# Designing a minibinder against a SnoaL-like domain-containing protein

The target was a SnoaL-like domain-containing protein from Actinomycetes.

Target sequence: MHKPLTHHNVAAGIDRYLQLCEDRDFKSAARYWGPGDLRMTFPGGRVFDSFEALAQETGNRYRWVRKYRDRFLVGSDTDTGLLSVTSMGRLYGEDPHGEGFTDIRYVDVFTIRDGFIVEQFVWNDLAELGVVS

Starting binder sequence: MSEKEEAKEAELEILRSQLQDLRELYGVVDRNKALSEEAKKEVKSKIKEGIKDVEEKIRAVEAL

Predicted structure:
């Protein structure tokens, strides 16, 4: 989809974007980003600038992951024209060893400029579960 | 240092890193002018819950 994100559709657009990422359809997901490299900041200050880098890192942490996307909050900054979307909910999936996890809290904060995602910040409890084998 | 003490210190290092990440996220949220006041309040509340949980884990590990 090439339709720009606007205040009216941005929550639904981010919901679709997140589903594409969960489905690993990164070609479609990439259409939501503005020109240039991706800017995804994860816990520990780790910044990913491509879906390949993201996919490699996440493949080391889980076999698969899904979200219950419980809530979306939309905001805007009239001075800059930026939009924001915050997605909050719970992760579930399997770790690399096939052990199930559920009820892992997450927060995604998106910044949108001129109809496209320009930045994403990620937080979740899952980043710290790698101690259990 | 014993293997048990090394494991304890390794766990504490992980937990302290988590705590720092949560505090940094709080600042990112606080400074984001595009977030609504409702979004800031809700995200900060979740961050505070996470901080409390990590602090409890740190205390539990320190007591071992």
């Amino acid at each position: 989809m090439h339709k720009p994100l606007t205040h009216h559709n941005v929550a639904a657009g981010i919901d679709r974007y997140l589903q594409l990422c969960e489905d690993r359809d990164f070609k479609s997901a990439a259409r939501y980003w503005g020109p240039g490299d991706l800017r995804m900041t994860f816990p520990g200050g780790r910044v990913f600038d491509s879906f390949e880098a993201l996919a490699q890192e996440t493949g080391n942490r889980y076999r698969w992951v899904r979200k219950y996307r419980d809530r979306f909050l939309v905001g805007s900054d009239t001075d800059t024209g930026l939009l924001s979307v915050t997605s909050m909910g719970r992760l579930y999936g399997e770790d690399p060893h096939g052990e199930g996890f559920t009820d892992i809290r997450y927060v995604d904060v998106f910044t949108i400029r001129d109809g496209f995602i320009v930045e994403q910040f990620v937080w979740n409890d899952l980043a710290e579960l790698g101690v259990v084998s | 240092m014993s293997e048990k003490e090394e494991a304890k210190e390794a766990e504490l290092e992980i937990l302290r890193s988590q705590l720092q990440d949560l505090r940094e996220l709080y600042g990112v949220v606080d400074r984001n002018k595009a977030l609504s006041e409702e979004a800031k309040k809700e995200v900060k509340s979740k961050i505070k819950e996470g901080i409390k949980d990590v602090e409890e884990k740190i205390r539990a590990v320190e007591a071992l």

All structures and binding effects described here were computed and would need experiments to confirm them.

## Q18M/A34V

Binder Q18, in helix 1, lay against target E128. Binder A34, in the loop between the helices, touched target S76 and L82 and made backbone hydrogen bonds to S76 and S84. With Q18M/A34V, predicted binding improved greatly.

M18 spread across target D125, A127 and E128, while V34 covered the strand residues G75 to D77 and L82 to S84. Binder N32 also gained a hydrogen bond to target S84. Broader nonpolar packing probably helped, although neither change could be credited alone. This became the best design so far.

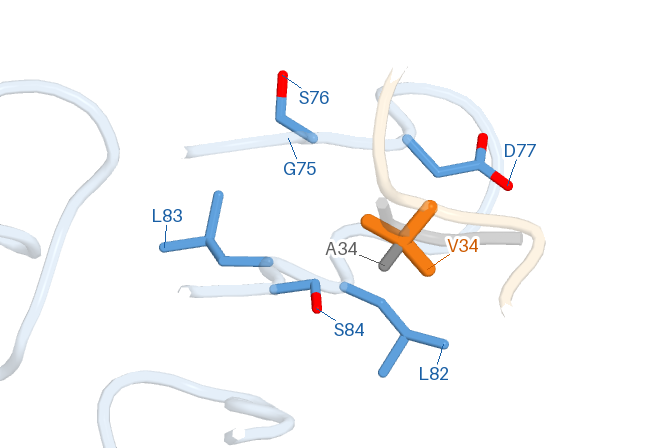
Binder A34V beside target G75 to D77 and L82 to S84, with the old side chain gray, the new one orange and target residues blue. Only one of the repeated predictions is pictured each time, with dashes for its possible hydrogen bonds; the text counts only contacts that most of the models share.

## M18T/L25W

In helix 1, binder M18 contacted target D125, A127 and E128, and binder L25 rested on target V107 and W123. Under M18T/L25W, the modelled interaction was strongly disfavoured.

W25 reached target V109 and F121 to W123, but T18 only grazed E128, and binder D21 and N32 lost contacts with target P43 and S84, respectively. Threonine may have been too short, or the bulky indole may have shifted the binder. Neither change was kept.

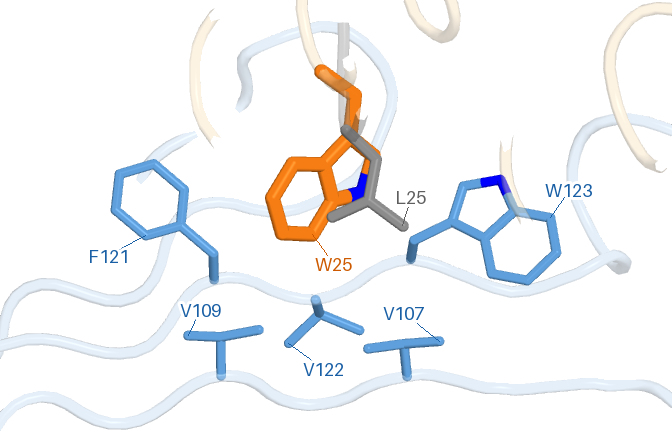
Binder L25W with target V107, V109 and F121 to W123.

## N32D/V34Y

In the binder's loop, N32 hydrogen-bonded to target S84, and V34 lay across the strands around target S76 and L82. Binding was evaluated for N32D/V34Y, which was predicted to hurt it severely.

No reliable binding arrangement emerged, so contacts could not explain the result. Tyrosine may have been too large, or aspartate's charge costly to bury. The variant was discarded.

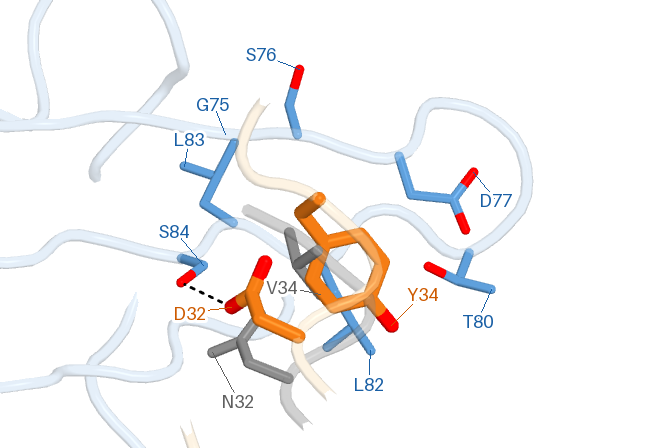
Binder N32D/V34Y with target G75 to D77, T80 and L82 to S84.

## L22F/E49D

Binder L22, in helix 1, rested on target W123, while binder E49, in helix 2, brushed target R105. The L22F/E49D variant was predicted to bind much worse and was dropped.

Its position on the target was uncertain. A rigid phenyl ring might have crowded target W123, but an effect of shortening the acidic side chain could not be excluded.

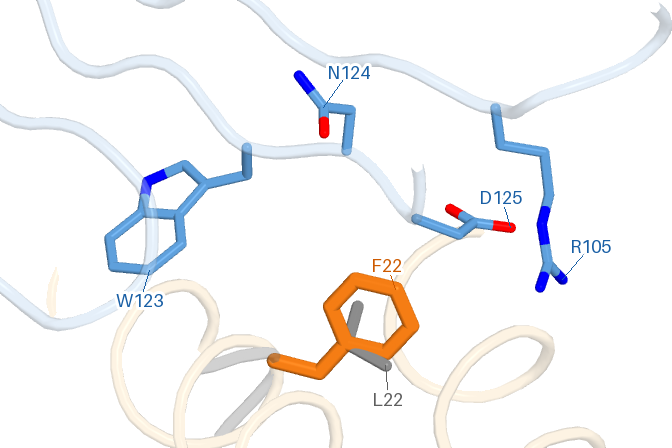
Binder L22F with target R105 and W123 to D125.

## E11F/L35F

Binder E11, in helix 1, touched target V131, and binder L35, in the loop, met target V74 and S84. According to the prediction, E11F/L35F bound far worse than the best design so far.

The complex was too uncertain to assign new contacts. One possibility was that the space occupied by leucine could not accept an aromatic ring. Both changes were set aside.

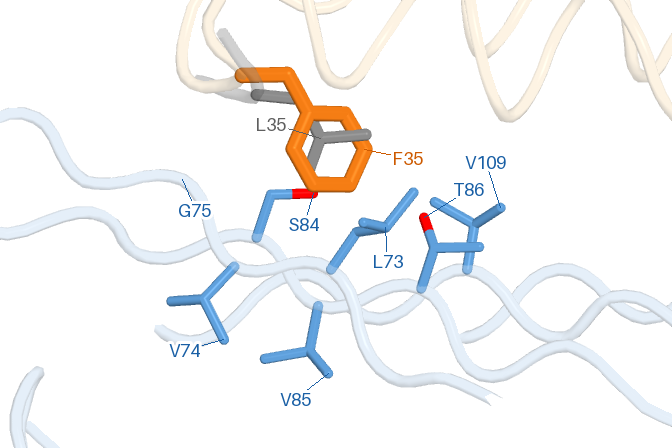
Binder L35F with target L73 to G75, S84 to T86 and V109.

## E11R/A39D

Binder E11 lay against target V131, while binder A39, in helix 2, only skimmed target L73. With E11R/A39D, computed binding improved.

D39 and binder L35 now both rested on target L73. However, R11 held no stable contact, and binder V34 lost its backbone hydrogen bond to target S76. Closer packing around L73 may have helped, but the contacts did not fully explain the gain. Both changes were carried forward.

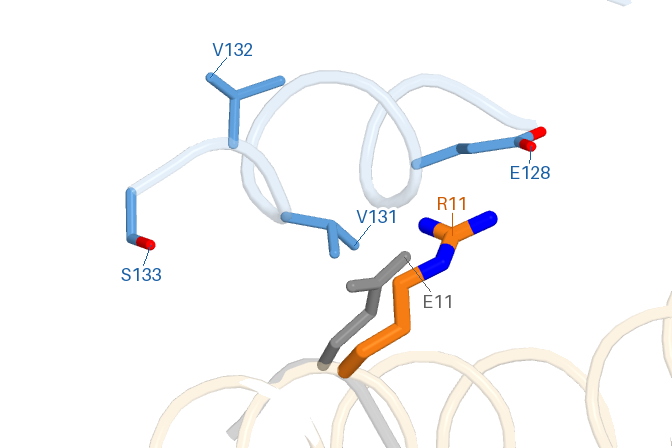
Binder E11R with target E128 and V131 to S133.

## L22V/E42D

Binder L22 contacted target W123. Binder E42, in helix 2, formed a salt bridge with target R71 and leaned on L73. Under L22V/E42D, the predicted interaction was disfavoured.

V22 still touched W123, and D42 kept the salt bridge but no longer reached L73. Each side chain had lost a carbon, so reduced packing was a plausible cause. The variant was not retained.

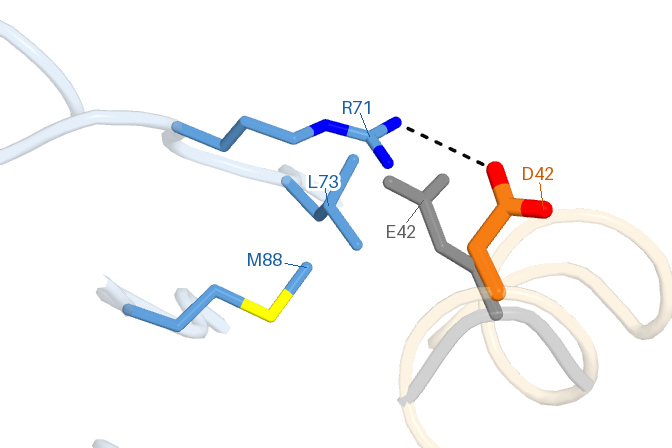
Binder E42D with target R71, L73 and M88.

## V34I/G50A

Binder V34 covered target G75 to D77 and L82 to S84, while binder G50, in helix 2, scarcely reached target R105. Binding was computed for V34I/G50A, and the pair helped.

I34 covered the same residues, A50 lightly touched target R105 and W123, and binder R11 gained a hydrogen bond to the backbone of target E128. Isoleucine may have filled its site more completely, and alanine generally stabilizes a helix relative to glycine. This became the best design so far.

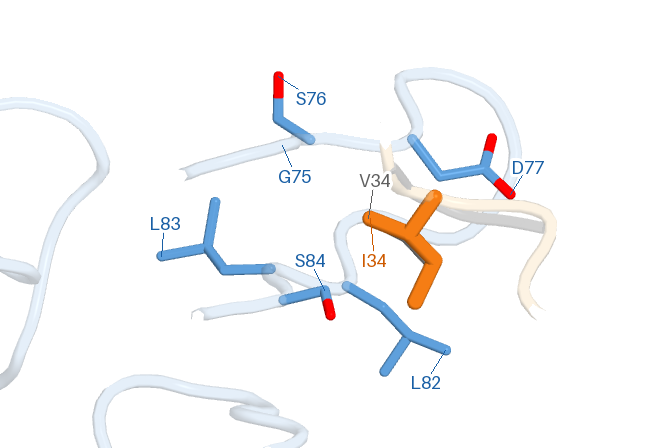
Binder V34I with target G75 to D77 and L82 to S84.

## I14F/D53I

Binder I14, in helix 1, sat against target A127, and binder D53, in helix 2, formed a salt bridge with target R105. The I14F/D53I variant was expected to bind much worse and was discarded.

It could not be placed reliably on the target. Isoleucine had no charge to pair with R105, and phenylalanine may have been too bulky beside A127; either could have contributed.

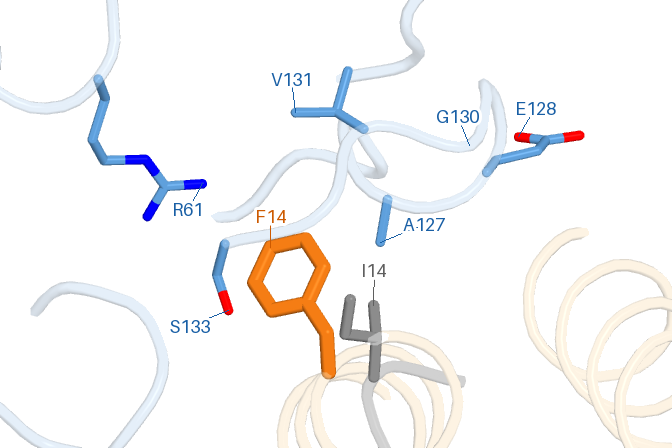
Binder I14F with target residues including A127, E128, G130 and V131.

## E42R/K57E

In helix 2, binder E42 formed a salt bridge with target R71 and touched L73, while binder K57 paired with target E128. According to the prediction, E42R/K57E bound far worse than the best design so far.

R42 still touched L73 but brought a positive charge beside R71, and E57 found no lasting partner. Binder R11 also lost its hydrogen bond to target E128. The charge reversals probably replaced attraction with repulsion, and neither was kept.

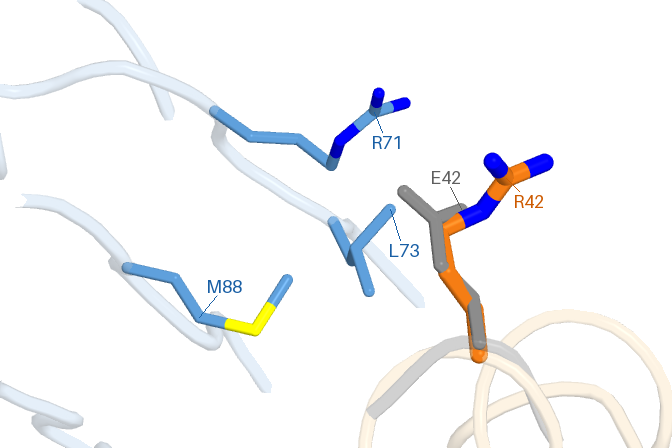
Binder E42R with target R71, L73 and M88.

## I14F/I34N

Binder I14 touched target A127, and binder I34 spanned the strands around target S76 and L82. Binding was evaluated for I14F/I34N, which hurt it badly in the prediction.

No dependable complex was obtained, and the variant was dropped. Polar asparagine may have been a poor substitute for isoleucine's packing. However, I14F had now appeared in two variants that could not be placed, so it was also suspect.

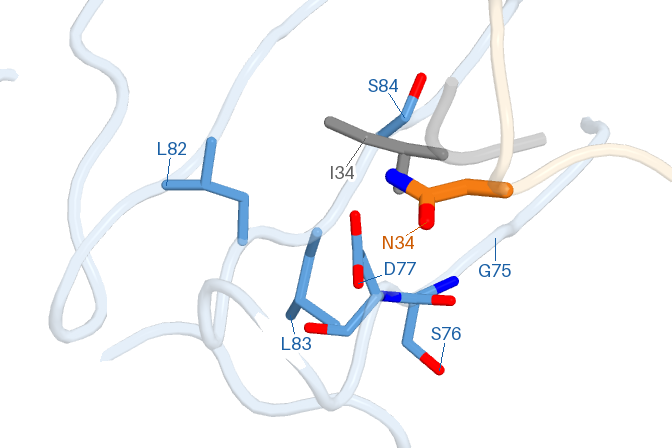
Binder I34N with target G75 to D77 and L82 to S84.

## M18Q/D21F

Binder M18 lay across target D125, A127 and E128. One turn along helix 1, D21 touched target P43 and hydrogen-bonded to the backbone of G44. With M18Q/D21F, predicted binding weakened sharply.

F21 contacted target T41 to P43, G45, V122 and W123 but could not make the hydrogen bond, and Q18 retained only A127. The ring's broader contact apparently did not repay these losses. Neither change was adopted.

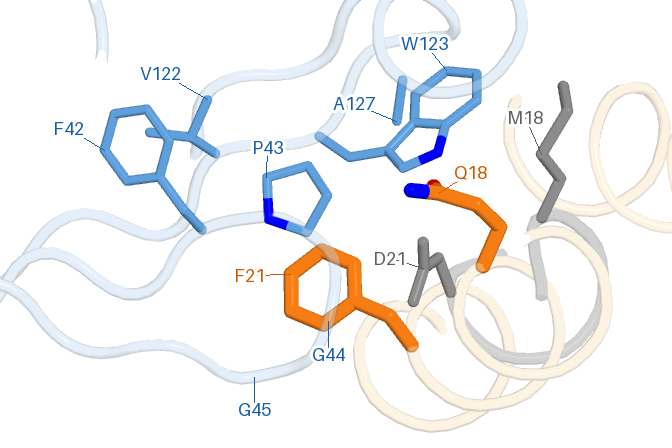
Binder M18Q/D21F with target F42 to G45, V122, W123 and A127.

## K33S/L35V

In the binder's loop, K33 had no consistent partner, whereas L35 contacted target L73, V74 and S84. Under K33S/L35V, the computed interaction was strongly disfavoured.

S33 likewise made no stable contact, V35 merely brushed target G75 and S84, and binder R11 lost its hydrogen bond to target E128. Valine probably lacked leucine's reach, although serine might also have altered the loop. The variant was set aside.

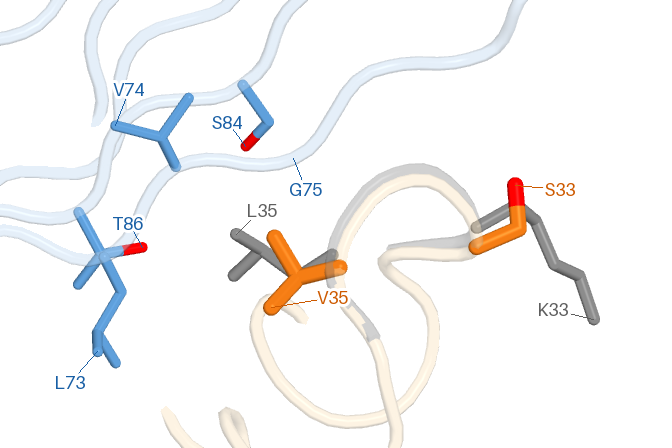
Binder K33S/L35V with target L73 to G75, S84 and T86.

## M18K/N32L

Binder M18 rested on target D125, A127 and E128, and binder N32 hydrogen-bonded to target S84. The M18K/N32L variant was predicted to bind much worse and was not kept.

Its placement was too doubtful to show whether lysine paired with the target's nearby acids. Leucine's side chain could not hydrogen-bond to S84, and burying a charge where methionine had sat may also have been costly.

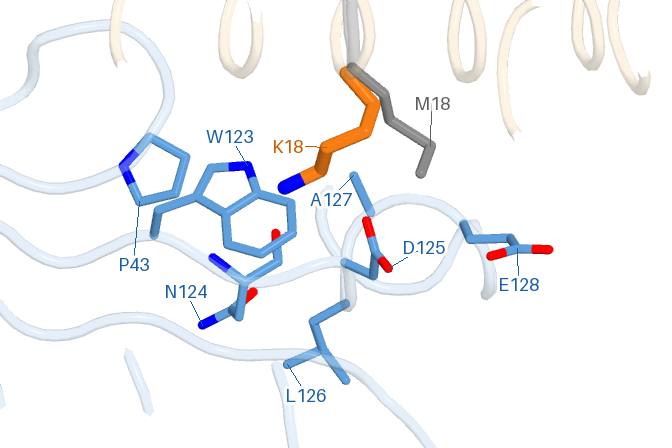
Binder M18K, laid onto the earlier design's pose, with target P43 and W123 to E128.

## M18Q/D53N

Binder M18 touched target D125, A127 and E128, while binder D53 paired with target R105. According to the prediction, M18Q/D53N bound worse than the best design so far.

Q18 hydrogen-bonded to D125 and touched E128 but lost A127. N53 held R105 by a hydrogen bond, and binder R11 lost its bond to the target backbone. The neutral amides seemed to replace nonpolar packing and charge pairing only partly. Both changes were dropped.

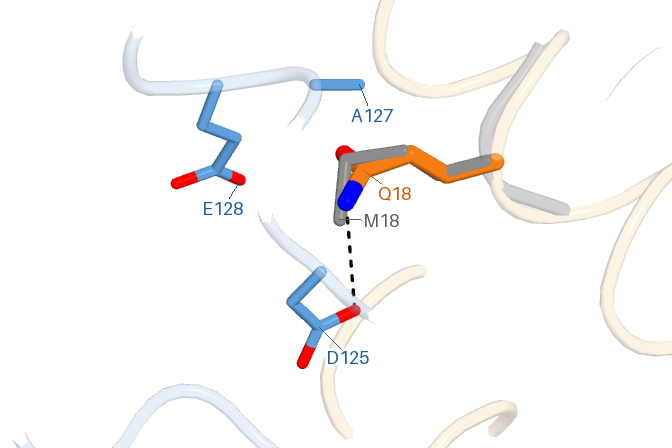
Binder M18Q with target D125, A127 and E128.

## D21W/L22Q

Binder D21 touched target P43 and hydrogen-bonded to G44, while binder L22 lay on target W123. With D21W/L22Q, modelled binding weakened.

W21 rested against P43, G44 and W123 without the hydrogen bond, and Q22 exchanged W123 for a hydrogen bond to target D125. The original arrangement, with a polar group at the target loop and leucine on the indole, probably matched the surface better. It was retained.

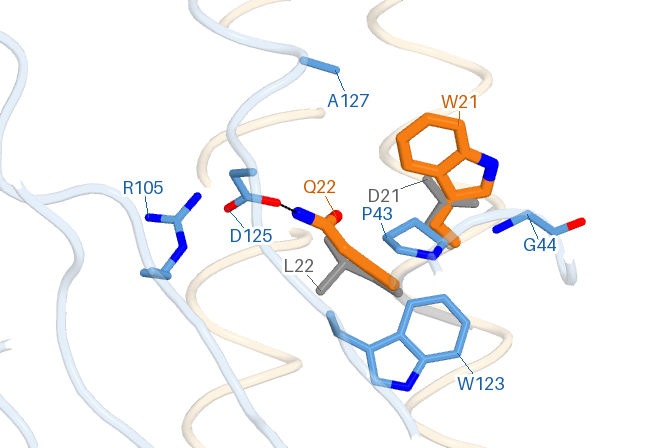
Binder D21W/L22Q with target residues including P43, G44, W123 and D125.

## I34A/D53F

Binder I34 covered target G75 to D77 and L82 to S84, and binder D53 formed its salt bridge with target R105. Under I34A/D53F, the predicted interaction was heavily disfavoured.

A34 regained the backbone hydrogen bond to S76 but lost L82 and L83, while binder L35 lost target V74 and S84. F53 touched target E128 in place of R105. Looser loop packing and the missing salt bridge were both likely costs, and the variant was discarded.

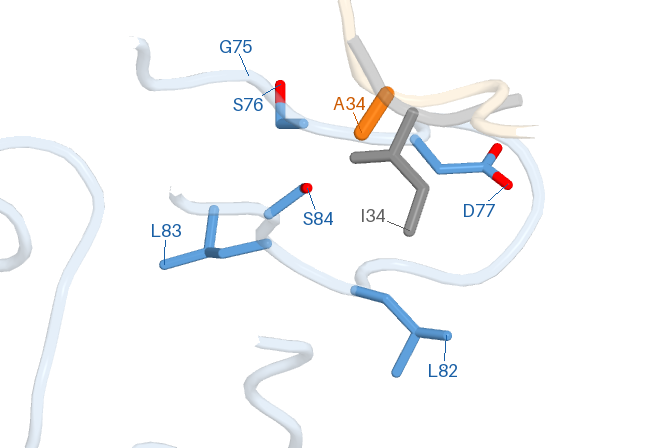
Binder I34A with target G75 to D77 and L82 to S84.

## E11R/Q18M/A34I/A39D/G50A

The best design overall came from the V34I/G50A variant and carried these five changes from the start. It was predicted to bind far better than the starting design, with a confidently modelled interface.

Final binder sequence: MSEKEEAKEARLEILRSMLQDLRELYGVVDRNKILSEEDKKEVKSKIKEAIKDVEEKIRAVEAL

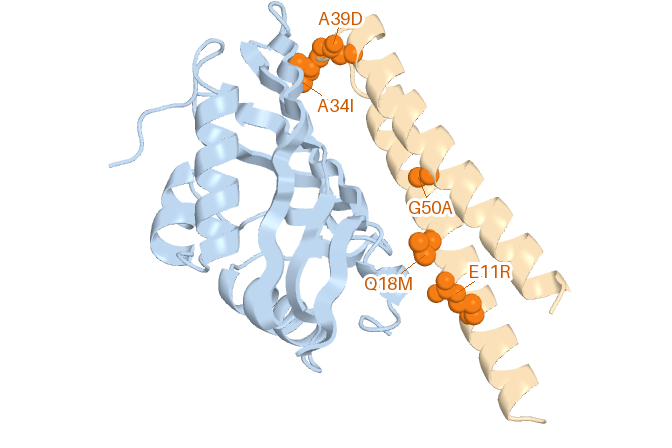
The final complex, with the target pale blue, the binder pale orange and side chains that differ from the start as orange spheres.

Because changes came in pairs, preferences at single positions remained inferences. The predictions favoured medium-sized nonpolar side chains on the binder: I34 and L35 on the target strands spanning L73 to D77 and L82 to S84, M18 beside target A127, and L22 and L25 on target W123. Around these, they favoured hydrogen bonds from binder D21 to target G44 and binder N32 to target S84, acidic binder residues at 42 and 53 facing target R71 and R105, and basic ones at 11 and 57 near target E128.

The predictions argued against shortening the binder's nonpolar anchors or making them polar, and against removing or reversing its paired charges. They also disfavoured every variant that introduced an aromatic ring, even when the ring touched more of the target.